The target is an RTX toxin-activating lysine-acyltransferase from Sedimenticola, a member of a family that switches on bacterial toxins by attaching fatty acyl groups to their lysines. The sequence used here may be only one domain of it: MKQKELRIVMPQRGDVVNEAEVLGASVWLWMHSNRHRLMTLHHLNQMLLPVIRQGQYVLAFEAGKPVFFFSWAYFDVAAEQRWLADPDRLFEEADWNSGDRAWLIDWVAPFGHSRRMRYLLDEALFPHSCIRLLSRNASGCRARILQHRGRKVTRDEARAYFAARPLPLPGMNTFARTVNTGHQG

The binder is a nanobody, and the template at the outset is this one: EVQLAESGGGLVEPGGSLRLSCAASGRTFSINSLGWGRQAPGKQRELVATISKRGSASYVDSVKGRFTISRDNAKNTVYLQMNSLKPEDTAVYYCNAAVKERGLFQSDSWGQGTQVTVSS

The predicted pose of the binder on its target:
Amino acid sequence: MKQKELRIVMPQRGDVVNEAEVLGASVWLWMHSNRHRLMTLHHLNQMLLPVIRQGQYVLAFEAGKPVFFFSWAYFDVAAEQRWLADPDRLFEEADWNSGDRAWLIDWVAPFGHSRRMRYLLDEALFPHSCIRLLSRNASGCRARILQHRGRKVTRDEARAYFAARPLPLPGMNTFARTVNTGHQG
Amino acid sequence: EVQLAESGGGLVEPGGSLRLSCAASGRTFSINSLGWGRQAPGKQRELVATISKRGSASYVDSVKGRFTISRDNAKNTVYLQMNSLKPEDTAVYYCNAAVKERGLFQSDSWGQGTQVTVSS
Repeated sequence: MKQKELRIVMPQRGDVVNEAEVLGASVWLWMHSNRHRLMTLHHLNQMLLPVIRQGQYVLAFEAGKPVFFFSWAYFDVAAEQRWLADPDRLFEEADWNSGDRAWLIDWVAPFGHSRRMRYLLDEALFPHSCIRLLSRNASGCRARILQHRGRKVTRDEARAYFAARPLPLPGMNTFARTVNTGHQG
Repeated sequence: EVQLAESGGGLVEPGGSLRLSCAASGRTFSINSLGWGRQAPGKQRELVATISKRGSASYVDSVKGRFTISRDNAKNTVYLQMNSLKPEDTAVYYCNAAVKERGLFQSDSWGQGTQVTVSS
């Protein structure tokens, strides 16, 4: 089975962007995501617009249709602590680019592109990078911290990266797990 | 590019104090955080303190209560006040900047290092 070509928009690599197009595509993806479609316009203003204005996202199109949106924040310790305490809590726009601790904020792939995009991110877009994310169960009652590494980051390098950026609460480092997404052909 | 210039290292007796300084220049608008790492002989470099643009500081356990990081945003300068120094604090201390770069989340930029020696 041949894969359709993806058009990638990523401002941090220098791609030219139209913010209205990005907002429209992102809302389209939210409307097709079971989790996101229940969110309010207030959540859009607090969670989506700041990362779009800061250019902290990857947006993918397949045959002209938006299929994937991935966003992140750079937290300082104080913002990270608030994020871990209540990730649905409102943040100031400055929080999203306040420090050196990278966190996955949103992963929207309502049409089945998650595996393909993980591969692309790990191999081509962020092969040298590490990021943390919250992994929640279906009910949203439990969360786990995952520590993800790109394809070209060794286990030891990832350990050093995350050890240099310890979680802000005692014992949370033992709660976190480091994962590496595998390649799927 | 971001350039980092450290100063303030030296020889002190146990229990003494030193203040390290680091001036950042170049593309300073791309700095996510400033910090200090150290590398003792035969050991890996470890980041011991960081401070955000908003003054949010983080420390490793071995230096909490003894080291204080601060920054002067107008001068793009970060400081490390080291009190109650111990022989195990002996290391080369490096200034650190976490910098946003095109095509990466961020990367670490390091200075040339300044020697701190704590001996009786």

Residues are counted sequentially along each chain, so the numbers don't follow an antibody scheme. Structures and outcomes alike are computed; no measurement of affinity stands behind any of them.

The site on the target mixes helices, strands and loops. It offers a greasy patch around Trp72, Phe126 and Ile131, acidic residues at Asp76, Asp95 and Asp100, and a basic one at Arg165. In the starting model, the binder's CDR3 residue Phe105 sits on the greasy patch, its CDR2 residue Arg54 forms salt bridges with Asp76 and Asp95, and Asp108 in CDR3 pairs with Arg165.

The first mutant carries N32Y, in CDR1. In the template, Asn32 rests against the target's Gly99 and Asp100. The binder bearing N32Y is predicted to engage the target far less tightly than the template does, so Asn32 stays. The model gives no reliable placement for Tyr32, so the contacts can't explain the drop. Tyrosine is much larger than asparagine, and its bulk may be hard to fit here.

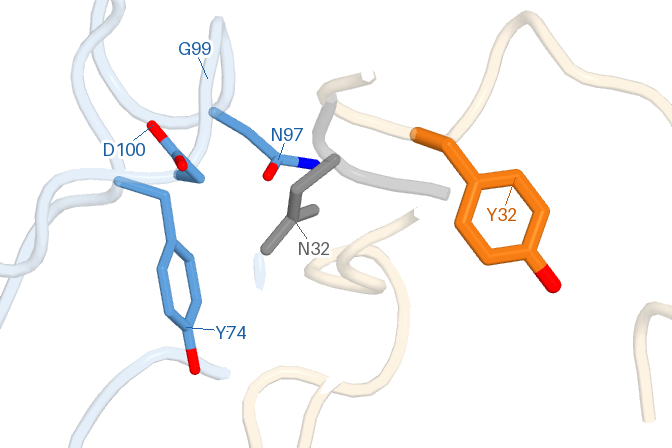
N32Y in CDR1, old side chain gray and new one orange, with the target's Tyr74, Asn97, Gly99 and Asp100 in blue. Only one of the repeated predictions is pictured each time, with dashes for its possible hydrogen bonds; the text follows the consensus of the predictions, so the two can differ.

The next mutant turns to CDR2 with S56R. Ser56 touches the target's Asp76 and hydrogen-bonds to the backbone of Ala78. One change is made to the binder, S56R, and the predicted outcome for binding is an improvement. Arg56 joins the template. It forms salt bridges with Asp76 and Asp95 and lies against Ser98, though it also comes near the like-charged Arg82. The binder shifts: framework residues Gln44 and Leu47 gain contacts with Ala163, Ala164 and Arg165, while Asn32 and Ser33 lose theirs with Asp100. A positive charge facing two acidic residues is the likely benefit.

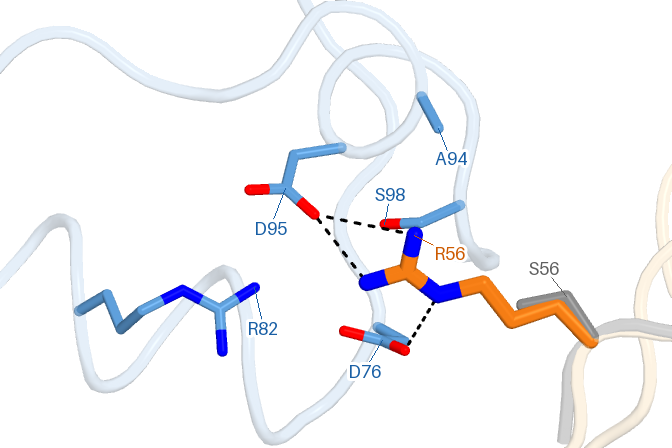
S56R, with the target's Asp76, Arg82, Ala94, Asp95 and Ser98.

Two CDR3 replacements come together in the following mutant: K100R and L104Q. In the shifted template, Lys100 hydrogen-bonds to the target's Gln12. Leu104 packs against Met10, Gln12, Trp72 and Phe126, and its backbone hydrogen-bonds to Tyr74. The K100R, L104Q variant binds the target far better, probably, and both replacements are kept. Arg100 now lies against Tyr74 and hydrogen-bonds to Asn97 and to the backbone of Gly99, while Gln104 settles on His128. Arg102 also regains contact with the target's Arg13. The richer contacts of Arg100 may account for part of the gain, but the pair was not split, so neither residue can claim it.

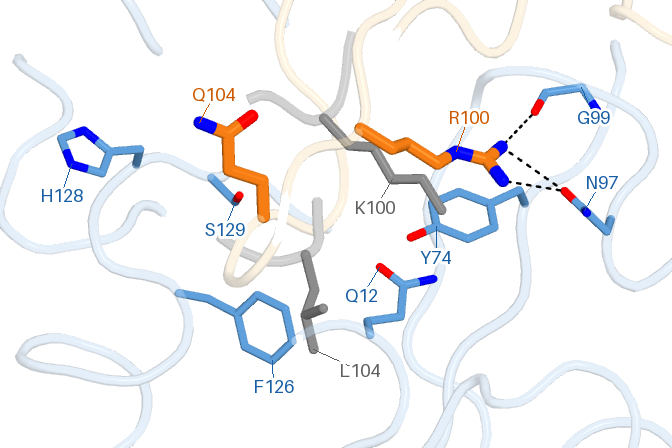
K100R and L104Q, with the target's Gln12, Tyr74, Asn97, Gly99, Phe126, His128 and Ser129.

Back in CDR2, a mutant carries S58K. Ser58 touches Asp76 and hydrogen-bonds to the backbone of Val77. The binder bearing S58K is predicted to engage the target less tightly than the template does, and serine remains. Lys58 does find a salt bridge, with the target's Asp156, but the whole binder takes up a different pose to make it. The new charge pair apparently doesn't repay what the old arrangement offered.

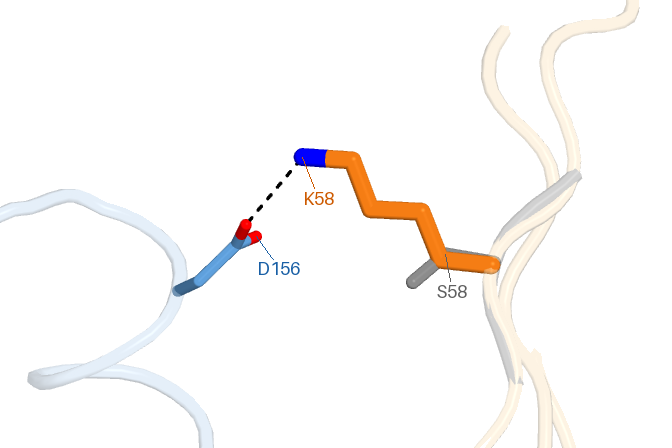
S58K, the old binder laid onto the new pose, with the target's Asp156.

At the far end of CDR3, the replacement is D108Q. Asp108 holds a salt bridge with the target's Arg165. With that one change made to the binder, the predicted outcome for binding is a steep decline, and the template keeps its aspartate. Gln108 only grazes Arg165, and the nearby framework contacts of Gln44, Glu46 and Leu47 with Ala163, Pro166 and Ala164 go too. Glutamine is polar but uncharged, so the lost charge pairing is a likely cause.

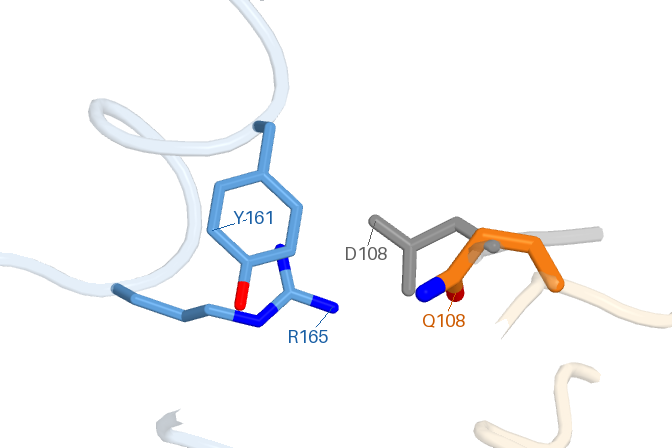
D108Q, with the target's Tyr161 and Arg165.

Another mutant combines S58D in CDR2 with F105P in CDR3. Ser58 touches Asp76 and the Val77 backbone, as before. Phe105 packs against Phe70, Trp72, Phe126, Ser129 and Ile131, while its backbone hydrogen-bonds to Tyr74 and Ser129. The S58D, F105P variant binds the target far worse, probably, and neither replacement is kept. Neither new residue can be placed reliably, so the contacts offer no explanation. Proline is a smaller, non-aromatic side chain, and Asp58 would bring a negative charge near Asp76; either might hurt, and this pair can't say which.

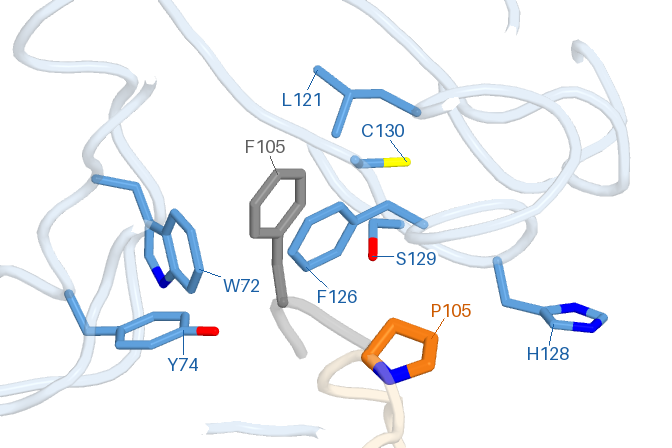
F105P, with the target's Trp72, Tyr74, Leu121, Phe126, His128, Ser129 and Cys130.

Position 105 is then altered alone, with F105N. Phenylalanine's place on the greasy patch is the one just described. The binder bearing F105N is predicted to engage the target far less tightly than the template does, and Phe105 stays. Asn105 ends up elsewhere, touching Leu146 and His148 and hydrogen-bonding to His148, in a different overall pose. A small polar side chain is probably a poor match for an aromatic, greasy surface.

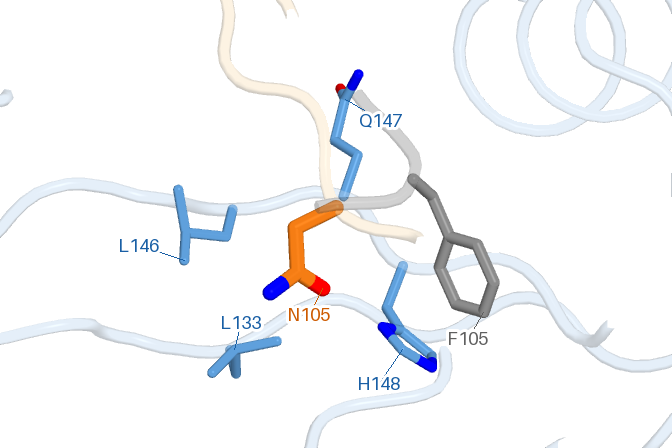
F105N, the old binder laid onto the new pose, with the target's Leu133, Leu146, Gln147 and His148.

Two neighbors in CDR2 change next: S58G and Y59V. Ser58 has its contacts with Asp76 and Val77, whereas Tyr59 merely brushes Val77. With both changes made to the binder, the predicted outcome for binding is essentially no change, and the template is left as it was. Neither Gly58 nor Val59 keeps a steady contact with the target. The small contacts made by Ser58 and Tyr59 therefore seem dispensable, at least when lost together.

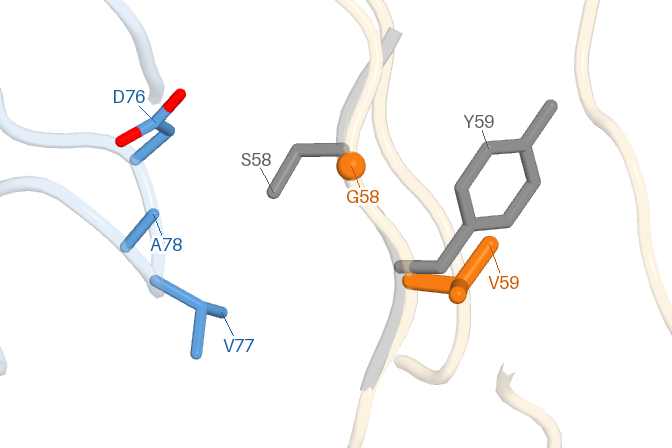
S58G and Y59V, with the target's Asp76, Val77 and Ala78.

The next replacement is F105T, again at the residue that covers Trp72 and Phe126. The F105T variant binds the target far worse, probably, so the template keeps phenylalanine. The pose shifts, Thr105 touches Leu146 and hydrogen-bonds to His148, and Arg102 loses its contact with Arg13. Threonine is small and partly polar, and likely fills the greasy patch badly.

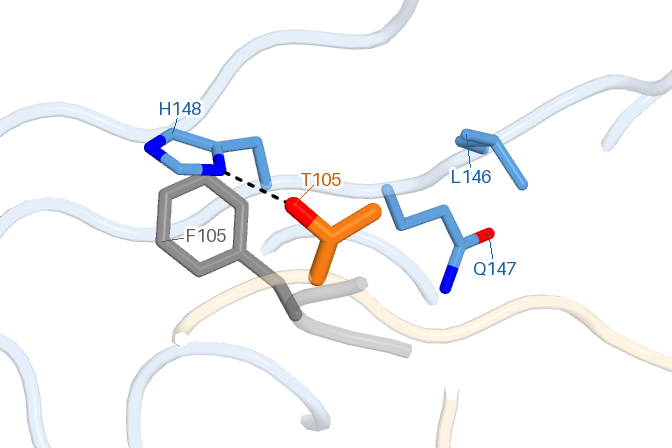
F105T, the old binder laid onto the new pose, with the target's Leu146, Gln147 and His148.

A further mutant pairs S33N in CDR1 with S58M in CDR2. Ser33 now hardly meets Asp100, while Ser58 keeps its contacts with Asp76 and the Val77 backbone. The binder bearing S33N and S58M is predicted to engage the target far less tightly than the template does, and both serines stay. Neither new side chain has a dependable position in the model. The contacts don't explain the size of the drop, nor which replacement causes it.

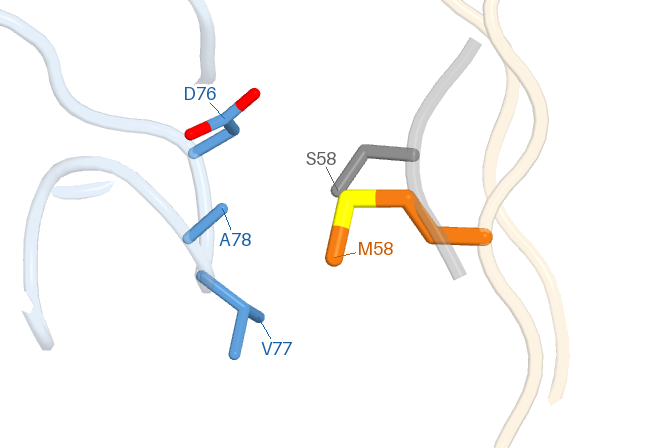
S58M, with the target's Asp76, Val77 and Ala78.

N32D in CDR1 and R102P in CDR3 arrive as a pair. Asn32 makes only marginal contact with Asn97 and Gly99, and Arg102 packs against the target's Arg13. With these two changes made to the binder, the predicted outcome for binding is a steep decline, and neither is adopted. Asp32 now lies against Gly99 and Asp100, Ser33 regains Asp100, and Pro102 just grazes Gln12. The framework contacts with Ala163 and Pro166 disappear. Placing one acid beside another is probably unhelpful, but the loss of Arg102 could matter as much.

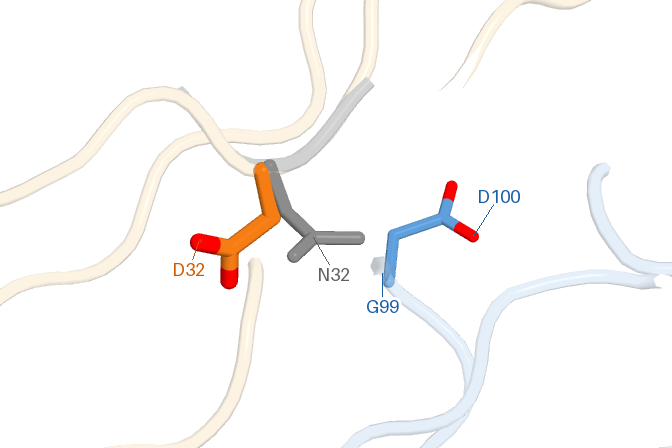
N32D, the old binder laid onto the new pose, with the target's Gly99 and Asp100.

Two CDR2 replacements follow, R56K and S58V. Arg56 holds the salt bridges with Asp76 and Asp95, and Ser58 sits beside it on Asp76 and Val77. The R56K, S58V variant binds the target far worse, probably, and the template keeps both residues. Lys56 touches Asp76 and Ala78 but shows no salt bridge, while Val58 packs against Val77 and Pro166. Losing the modelled charge pairs is a plausible cause, though Val58 may share the blame.

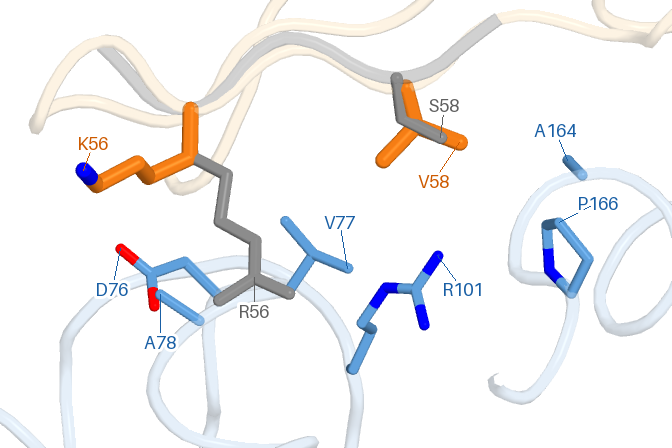
R56K and S58V, the old binder laid onto the new pose, with the target's Asp76, Val77, Ala78, Arg101, Ala164 and Pro166.

Tyr59, the CDR2 residue that only brushes Val77, is changed by itself: Y59L. The binder bearing Y59L is predicted to engage the target about as tightly as the template does, so tyrosine is retained. Leu59 has no steady contact with the target, and Phe105 picks up Leu121. With so little contact to lose, a neutral result is unsurprising.

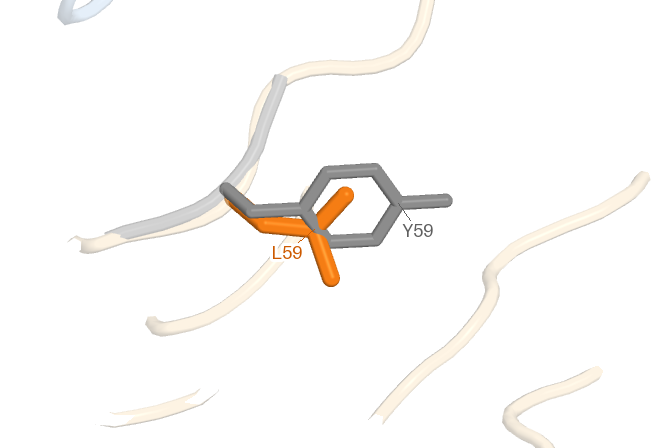
Y59L, where no target residue is close enough to be drawn.

R54H in CDR2 comes with F105W in CDR3. Since Arg56 entered, Arg54 has been left with only a glancing contact with Asn97; Phe105 still covers the greasy patch. With both changes made to the binder, the predicted outcome for binding is no real change, and the template stands. His54 has no steady contact. Trp105 packs against the same five residues as Phe105, though its backbone hydrogen bonds are no longer seen, and Gln106 gains Tyr74. Another large aromatic probably suits the patch well enough.

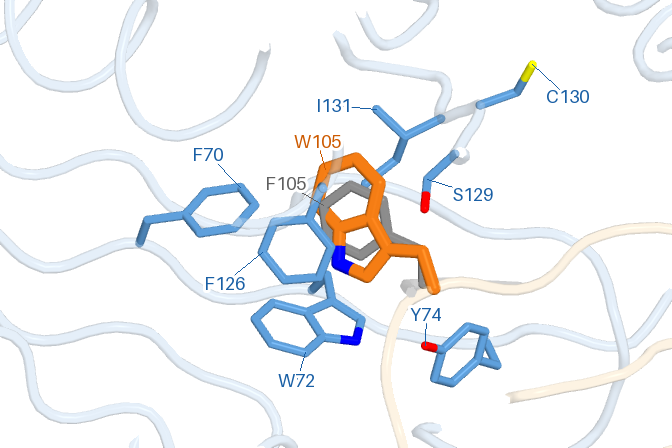
F105W, with the target's Phe70, Trp72, Tyr74, Phe126, Ser129, Cys130 and Ile131.

Within CDR3, G103E is joined with F105N. Gly103 lies lightly along a stretch of the target that includes Gln12, Arg13 and Phe126, next to Phe105 on its patch. The G103E, F105N variant binds the target far worse, probably, and is set aside. Neither new residue is placed with confidence. Since F105N alone is predicted to cost as dearly, the effect of Glu103 can't be read from this pair.

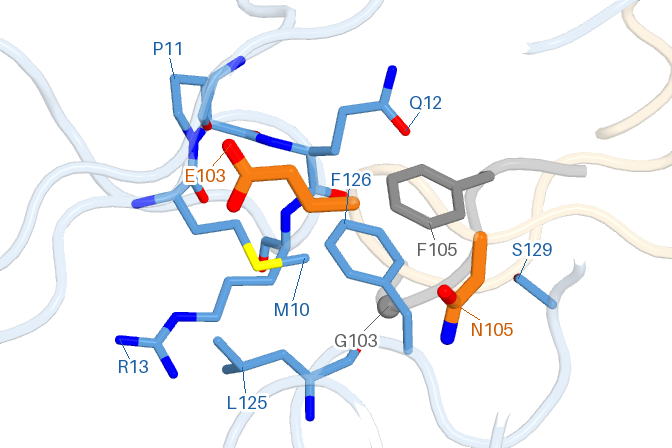
G103E and F105N, the variant laid onto the earlier pose, with the target's Met10, Pro11, Gln12, Arg13, Tyr57, Leu125, Phe126 and Ser129.

Y59E in CDR2 is paired with F105L in CDR3. Tyr59 barely reaches Val77, while Phe105 makes its usual broad contact. The binder bearing Y59E and F105L is predicted to engage the target more tightly than the template does, and both replacements are carried forward. Glu59 has no steady contact. Leu105 still packs against Trp72, Phe126, Ser129 and Ile131, giving up Phe70, and its backbone now hydrogen-bonds to Gln12 as well as Tyr74 and Ser129. Leucine is greasy enough for the patch, but the contacts don't settle how the gain divides between the two.

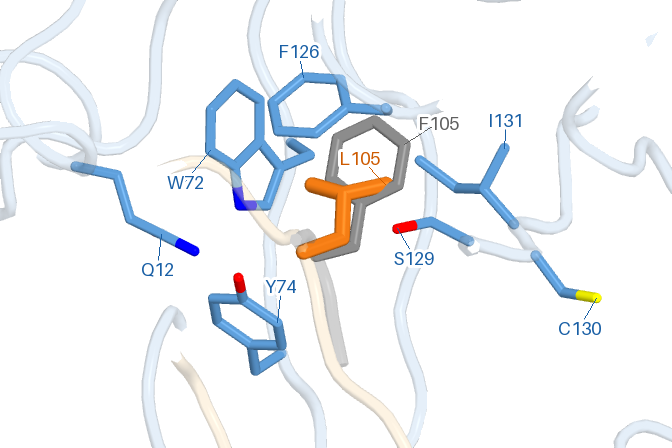
F105L, with the target's Gln12, Trp72, Tyr74, Phe126, Ser129, Cys130 and Ile131.

The new leucine is then exchanged for its isomer, L105I. Leu105 has the contacts just listed. With this change made to the binder, the predicted outcome for binding is no real change, and Leu105 stays. Ile105 recovers Phe70 and adds Tyr74, but loses Ile131 and the backbone hydrogen bond to Gln12. Gln106 and Asp108 both reach Tyr161. The two side chains are alike in size and greasiness, which probably explains the tie.

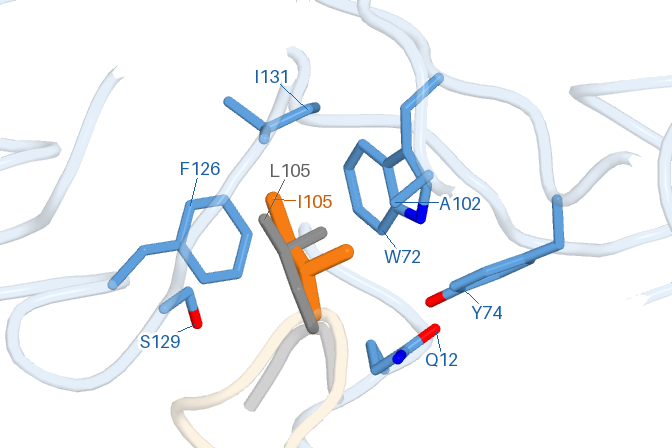
L105I, with the target's Gln12, Trp72, Tyr74, Ala102, Phe126, Ser129 and Ile131.

The best design overall is therefore the template with S56R, K100R, L104Q, Y59E and F105L, predicted to bind far better than the starting nanobody: EVQLAESGGGLVEPGGSLRLSCAASGRTFSINSLGWGRQAPGKQRELVATISKRGRASEVDSVKGRFTISRDNAKNTVYLQMNSLKPEDTAVYYCNAAVRERGQLQSDSWGQGTQVTVSS

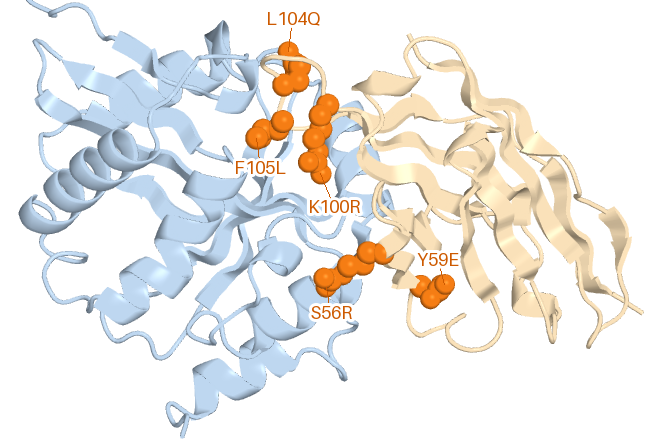
The whole complex, target pale blue and binder pale orange, with the side chains that differ from the start as orange spheres.

What does this target want from a binder? The predictions favor a greasy side chain at position 105, set against Trp72, Phe126 and Ile131. Leucine and isoleucine serve about equally, phenylalanine and tryptophan also do well, and asparagine and threonine are to be avoided. They favor a negative charge at 108 to meet Arg165, since uncharged glutamine fares far worse. At 56 they favor arginine, facing Asp76 and Asp95; lysine looks poorer, though it was tried only alongside S58V.

Arginine at 100 and glutamine at 104 are favored as a pair, with their separate shares unknown. Position 58 is best left small: glycine passes alongside Y59V, lysine alone does worse, and the larger or charged residues tried in pairs all do badly. Position 59 is forgiving, as it hardly touches the target. In CDR1, Asn32 is best kept, since tyrosine is predicted to cost a great deal and aspartate fails in company with R102P. Positions 33, 102 and 103 were changed only in pairs, so caution there is sensible, but the case is unproven.